Q: Which surface of the chemotaxis protein CheX, from Verrucomicrobiota, does this minibinder cover?

A: It covers exposed strands, their neighbouring loops and one side of an acidic helix. All structures and binding outcomes here are computational estimates, and none has been measured.

Q: The target is: MEETILKIFAQSITRYFATVSGGEATLGTPYLSAGNESVAYDFSAVIGITGSHRGNIYYTAPREKLHALLPLIGEREPDDRLCAELVGEITNTISGNAREQLGGGFMISTPFIVEGSPLNIHTARDTTCYILPVSWNNHRSRVLVSLQQTSAST

The starting binder is: NNDNYKVVPLRLTEASLRRMLKAAREKDGSITNAQWAKNLKKQLEDNIQDIFDMLADAFGELQKFEIPGESSYKVEVSPDGLAVRITMTLRKK

The two are predicted to dock like this:
Amino acid sequence: MEETILKIFAQSITRYFATVSGGEATLGTPYLSAGNESVAYDFSAVIGITGSHRGNIYYTAPREKLHALLPLIGEREPDDRLCAELVGEITNTISGNAREQLGGGFMISTPFIVEGSPLNIHTARDTTCYILPVSWNNHRSRVLVSLQQTSAST
Amino acid sequence: NNDNYKVVPLRLTEASLRRMLKAAREKDGSITNAQWAKNLKKQLEDNIQDIFDMLADAFGELQKFEIPGESSYKVEVSPDGLAVRITMTLRKK
């Protein structure tokens, strides 16, 4: 179950970077969050998931990575506002791509953007959080997946 | 500044706000950006506890915090309704 979900998100983020840059992102081996460590970079987005699954999807990236991506999507003068926009839209895109494979019961929220705050990422009490390391053009970032399948339909 | 309080700044993306405005205009084709901005600010303020609850599910360390009252959060919406910032000052329970 969780291995299949991790593969879906791995494919989603890889496709995002291939589309934006023509180059491929390199994925590290997914691992379980220790729960008491800061894994956030400069900008993070969180999307809540309900329906067929419950939990959260996160994407977090350093300012430097977002500055390198912004010109590729037509933004010639990167700044912190544009970084926040981009991190949110990346998270929305990877979650939407995952919904295509997981079905219409996979309900995604609007992304909320958190800047520079060192919040510890915890799963919901009855779920686990996997960290998927992503490297693109020598910039690191992370997708975090904290999902479990529910016993009830939406 | 200390373990008893935590400041959480949040933003929504312009892309999300444009999608929400588009949906609002499908229900009321005459809604102006200014009216949208007022409606959105009220909606976010009315649902601030739900927003905090979602964040506490996402960031477990917030589960030991609470919104102490209406003066502890601020919802700022641009005049055109396409930029939003929420700032919460949370207190440890």

What does V8I/A58V/E70D/K93V do to the binder?

A: It is predicted to bind better and becomes the running best. In the first strand, I8 now grazes target V114 and L119. In the second helix, V58 stays against target N56 and Y58, leaves V46, and trades a hydrogen bond to Y58 for a backbone one with H122. Loop positions 70 and 93 stay off the target. No single replacement can take the credit.

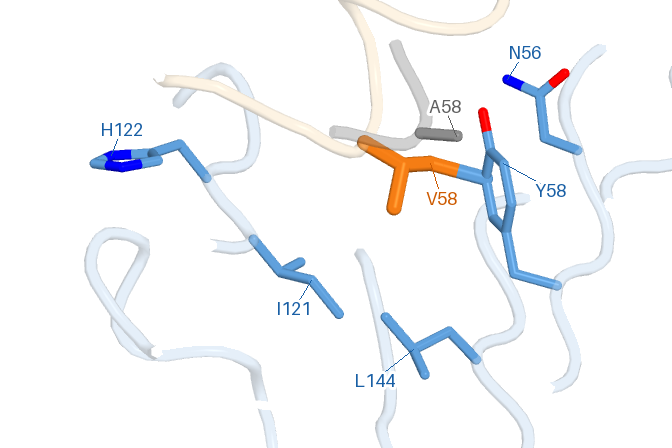
A58V near target N56, Y58 and H122, with the old side chain gray, the new one orange and target residues blue. Dashes in these pictures mark polar contacts in a single prediction; the discussion ignores those that don't recur across predictions.

Q: Building on that, what about A15R/L44D/V58I/G60V?

A: Predicted affinity is far lower, with no reliable pose to inspect. A15, in the first helix, lay against target E89, and G60, in the third, bonded to N120 through its backbone. Larger residues there or at 58 may crowd the interface, while L44D puts charge into a possibly buried site in the second helix.

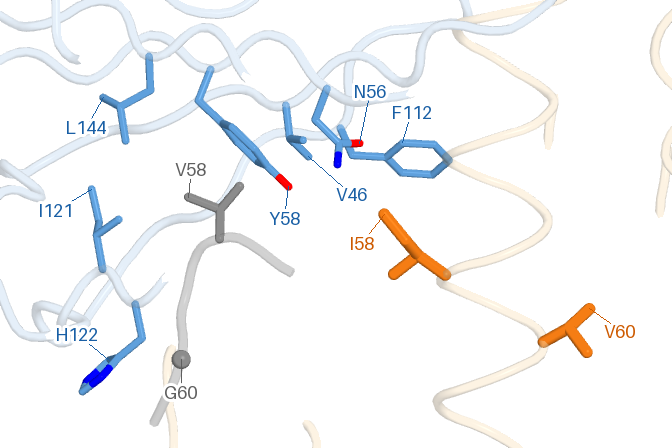
V58I/G60V overlaid on the earlier pose, near target N56, Y58 and H122.

Q: And L10F/E14D/S16T/E61L?

A: This mutant ranks far lower. F10 still meets target V114, and T16 rests against T110. However, the shorter D14 brings its negative charge near target E85, and L61, in the third helix, gives up glutamate's contact with L119 and hydrogen bond to the N120 backbone. Both could contribute.

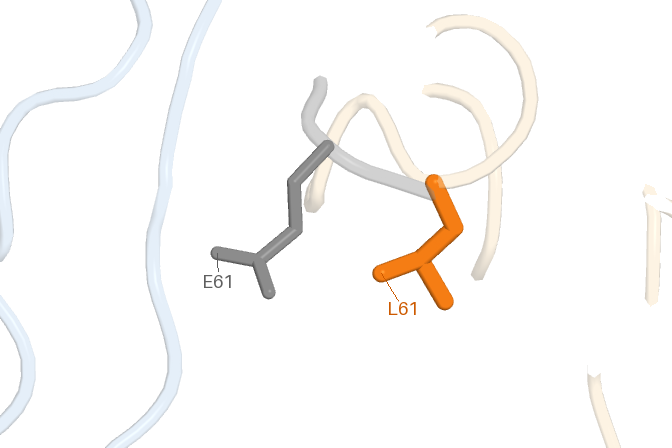
E61L, with no target residue close enough to be drawn.

Q: What happens with L10K alone?

A: The modelled interaction gets much weaker, and the binder's placement becomes uncertain. L10 sat in the first strand against target V114, so lysine probably brings charge where a hydrophobic side chain is needed.

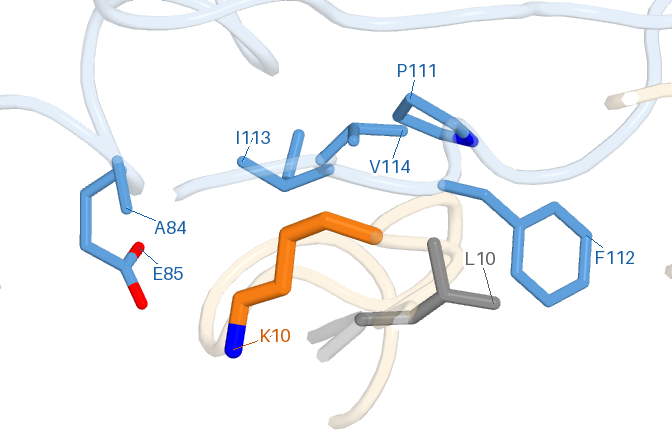
L10K overlaid on the earlier pose, near target F112, I113 and V114.

Q: How does L12V/E14I/F59Y/L62F fare?

A: It is predicted to bind worse. V12 touches target T110 as well as F112, I14 leans on E85, and F62 sits more firmly against L119. Loop residue Y59 hydrogen-bonds to target Y58 and reaches V114 and I121. Binder V58 loses its backbone bond to H122, but the largely added contacts do not explain the decline.

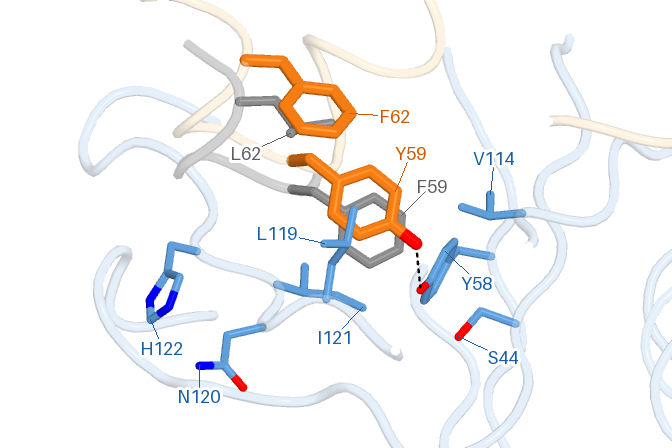
F59Y/L62F near target Y58, V114, L119 and I121.

Q: What about E14R/S16R/F59L/E61A?

A: The predicted effect is strongly negative, and no dependable pose emerges. Arginines in the first helix might seem suited to target E85 and E89. But the mutant also removes the F59 ring from target Y58 and L119, and the E61 side chain that bonded to N120, so the cause is unresolved.

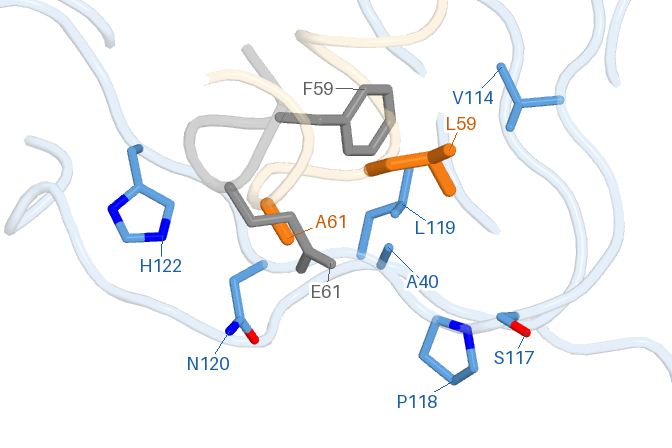
F59L/E61A overlaid on the earlier pose, near target V114, L119 and N120.

Q: And L10I/L12S/L55A/F59L?

A: It ranks far lower, without a trustworthy pose. The original side chains covered target V114, F112, V46 and the Y58/L119 pair, respectively. Shrinking or reshaping them together probably undermines the hydrophobic centre of the interface.

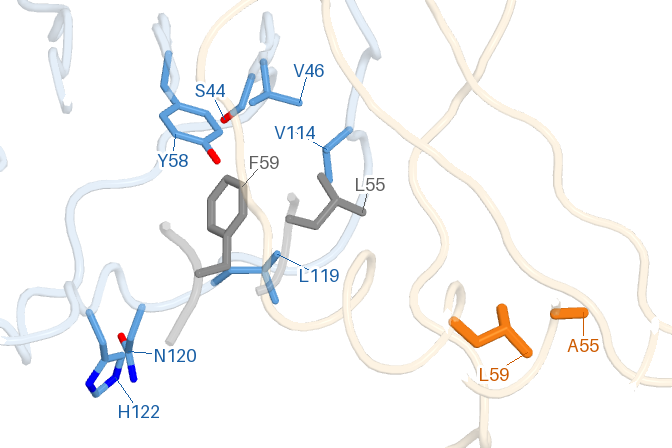
L55A/F59L overlaid on the earlier pose, near target V46, Y58 and L119.

Q: What does I8V/S30G/N33Q/V58A do?

A: Predicted affinity is about the same, so the running best stays. V8 only brushes target V114, A58 regains V46 and its hydrogen bond to target Y58, and positions 30 and 33 remain off the interface. Since this undoes both interface replacements of the first mutant, those contacts do not readily explain the earlier gain.

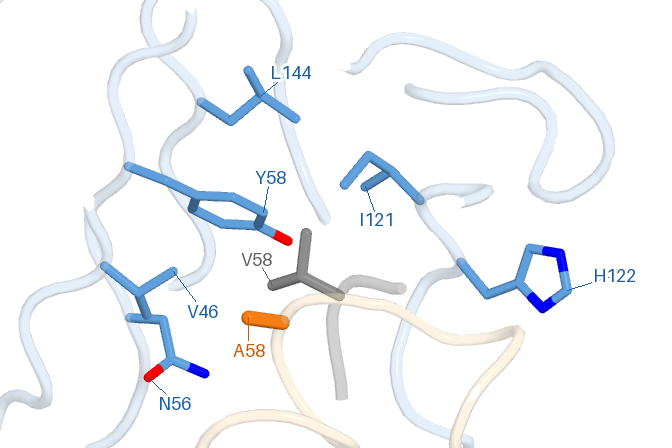
V58A near target V46, N56, Y58 and H122.

Q: And W36F, in the second helix?

A: The ranking is essentially unchanged. Neither aromatic ring keeps contact with the target, and the replacement is not carried forward.

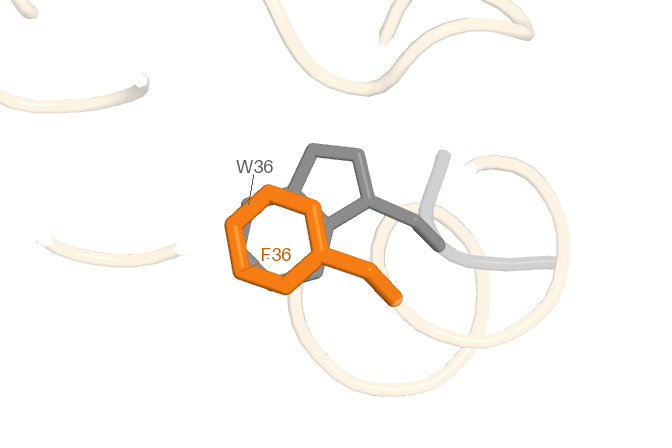
W36F, with no target residue near enough to be shown.

Q: What about R19T, in the first helix?

A: The modelled interaction gets weaker. R19 formed a salt bridge with target E89, which short, neutral threonine cannot replace. Binder A15 also leaves E89, and E61 leaves L119, suggesting that the bridge helps seat the binder.

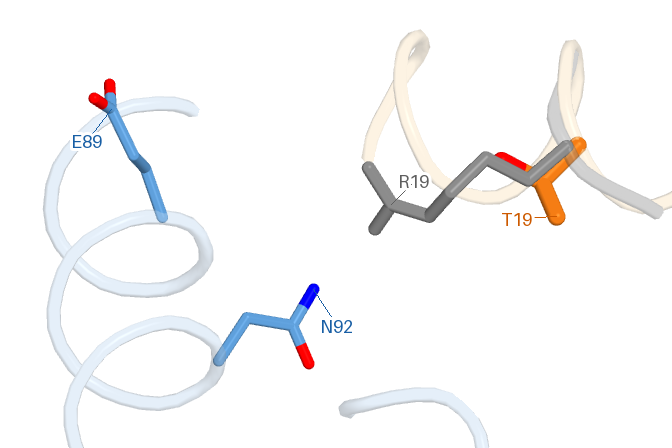
R19T near target E89 and N92.

Q: How does E61L do by itself?

A: It is predicted to bind worse. Leucine merely grazes target H122, whereas glutamate lay against L119 and hydrogen-bonded to the N120 backbone. Binder I86 gains contact with F112, but V58 loses its bond to H122. A side chain that accepts hydrogen bonds seems to suit this target loop.

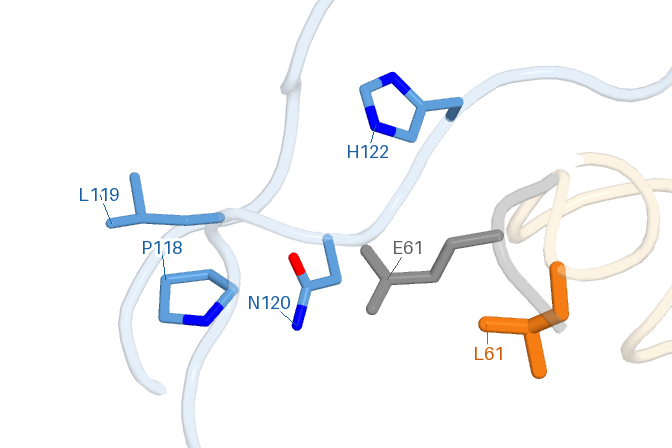
E61L near target L119, N120 and H122.

Q: And L55M/F59W/G60Q/E61K?

A: Predicted affinity is much lower. M55 keeps target V46, but W59 leaves Y58 for V114 while retaining L119. Q60 and K61 both lose their predecessors' hydrogen bonds to N120, and binder M54 leaves V46. Loosening the hold on the target loop is a plausible cause.

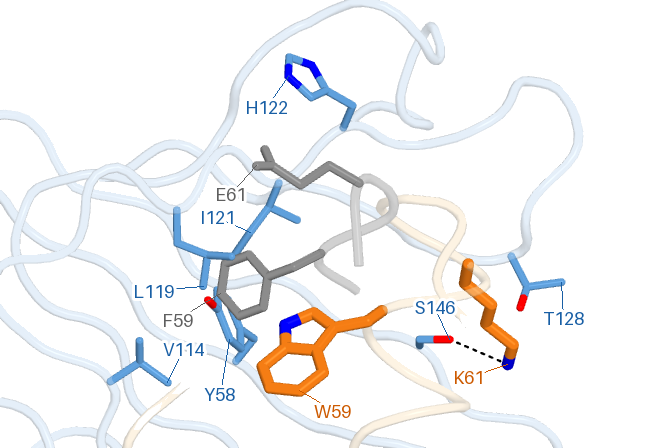
F59W/E61K near target Y58, V114, L119 and H122.

Q: What comes of L55F/D57E/F59L/I86V?

A: The predicted effect is negative. In the second helix, F55 reaches beyond target V46 to F112 and V114, and E57 hydrogen-bonds to N56. Meanwhile, L59 exchanges L119 for I121, third-strand V86 loses a faint contact with F112, and V58 loses its H122 bond. The new contacts apparently do not make up for these losses.

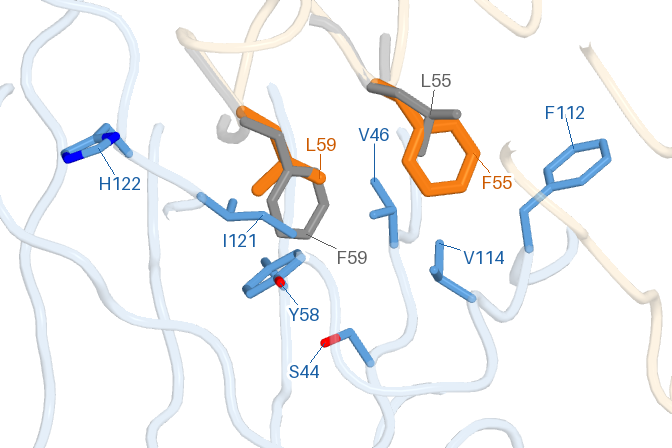
L55F/F59L near target V46, Y58, F112 and V114.

Q: And T13H/S16F/R19H/D57T?

A: This mutant ranks far lower. Loop residue H13 bonds to the backbone of target E85 and E89, F16 spreads across S109 to P111, and T57 changes little. But H19 loses the E89 salt bridge, and binder E14 ends up near the like-charged E85. The missing bridge fits the R19T result, though the added bulk may matter too.

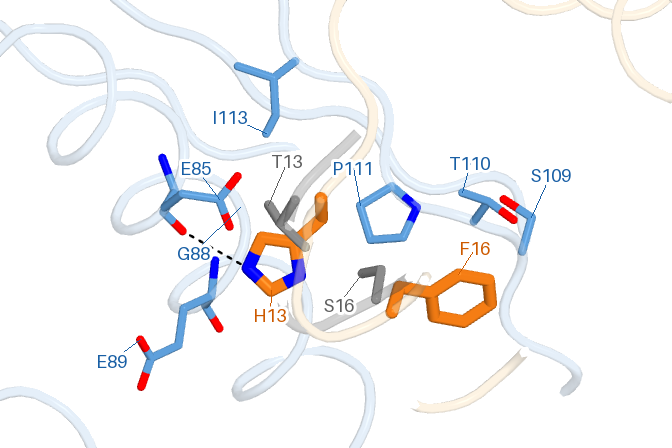
T13H/S16F near target E85, E89, T110 and P111.

Q: What about P9K, in the first strand?

A: It is predicted to bind better and becomes the running best. Proline only skimmed target I113 to E115, whereas K9 forms a backbone hydrogen bond with E115, although V58 loses its H122 bond. Proline lacks a backbone NH, so replacing it probably lets the strands pair further. No salt bridge from K9 appears.

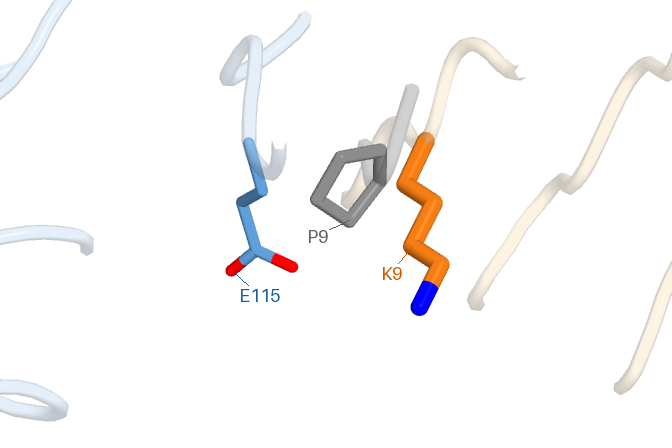
P9K beside target E115.

Q: With K9 in place, what does K6E/R11K/L12F/I51Q do?

A: The modelled interaction gets far weaker. In the first strand, E6 loses target L119, while K11 keeps the I113 backbone bond and E115 salt bridge, and F12 still meets T110 and F112. Q51, in the second helix, stays against F112, where a polar amide may fit poorly. The mostly preserved contacts leave the size of the drop unexplained.

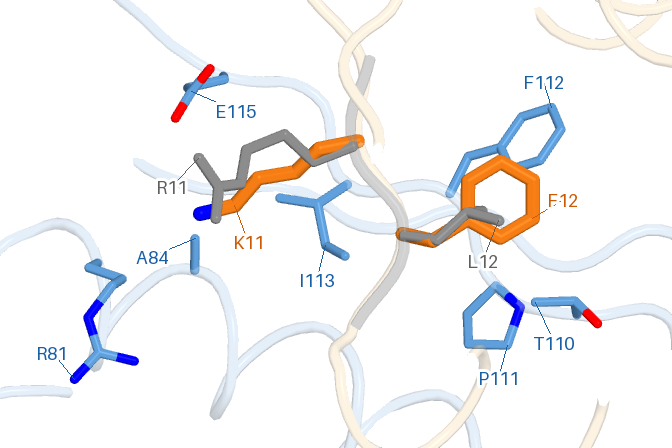
R11K/L12F near target T110, F112, I113 and E115.

Q: And E14R/M54V/D57E/E61D?

A: It is predicted to bind much worse. R14 keeps the backbone bond to target E85 without adding a salt bridge, and E57 bonds to N56. The shorter V54 loses G48 and F112, D61 withdraws from close contact with H122, and binder L12 leaves T110. Reduced reach at 54 and 61 may be responsible.

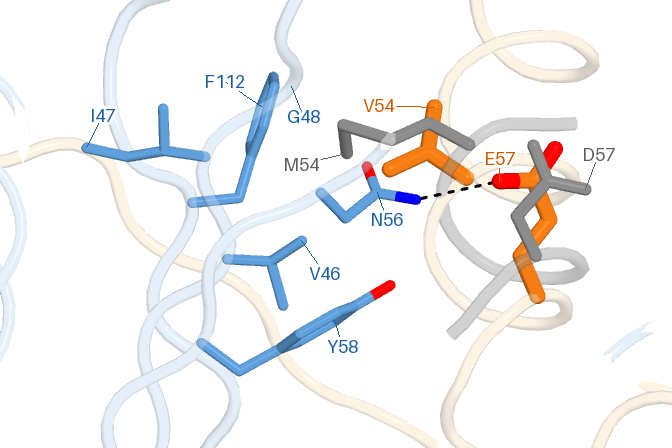
M54V/D57E near target G48, N56 and F112.

Q: Which design is best overall?

A: The one carrying V8I/P9K/A58V/E70D/K93V, with a confident modelled interface and a predicted affinity far higher than the start's: NNDNYKVIKLRLTEASLRRMLKAAREKDGSITNAQWAKNLKKQLEDNIQDIFDMLADVFGELQKFEIPGDSSYKVEVSPDGLAVRITMTLRKV

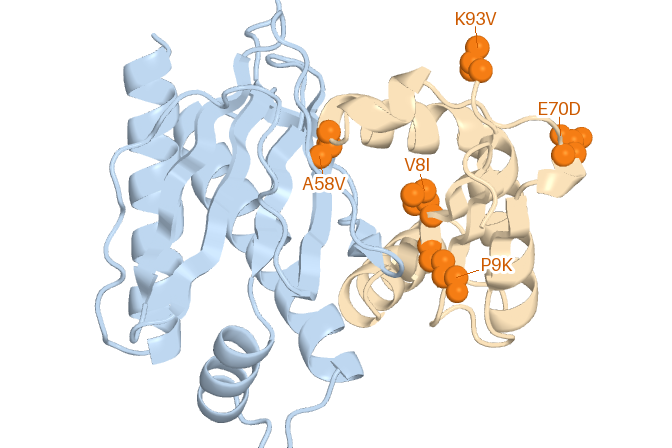
The final complex, with the target pale blue, the binder pale orange and side chains that differ from the start as orange spheres.

Q: What does this target want from a binder?

A: The predictions favor a strand whose backbone pairs with target I113 and E115 through binder positions 11 and 9, with R11 also forming a salt bridge to E115. They favor hydrophobic cover of target F112, V114 and Y58 by L10, L12, I51, M54 and F59, although only L10 is changed in isolation. At the edges, they favor T13 and the long, positive R19 at target E89, and glutamate at 61 beside the L119 to H122 loop.

They disfavor proline at 9, lysine at 10, a short neutral residue at 19 and leucine at 61. Mutants that enlarge G60 also rank lower, though always alongside other replacements. Extra contacts alone do not ensure higher predicted affinity.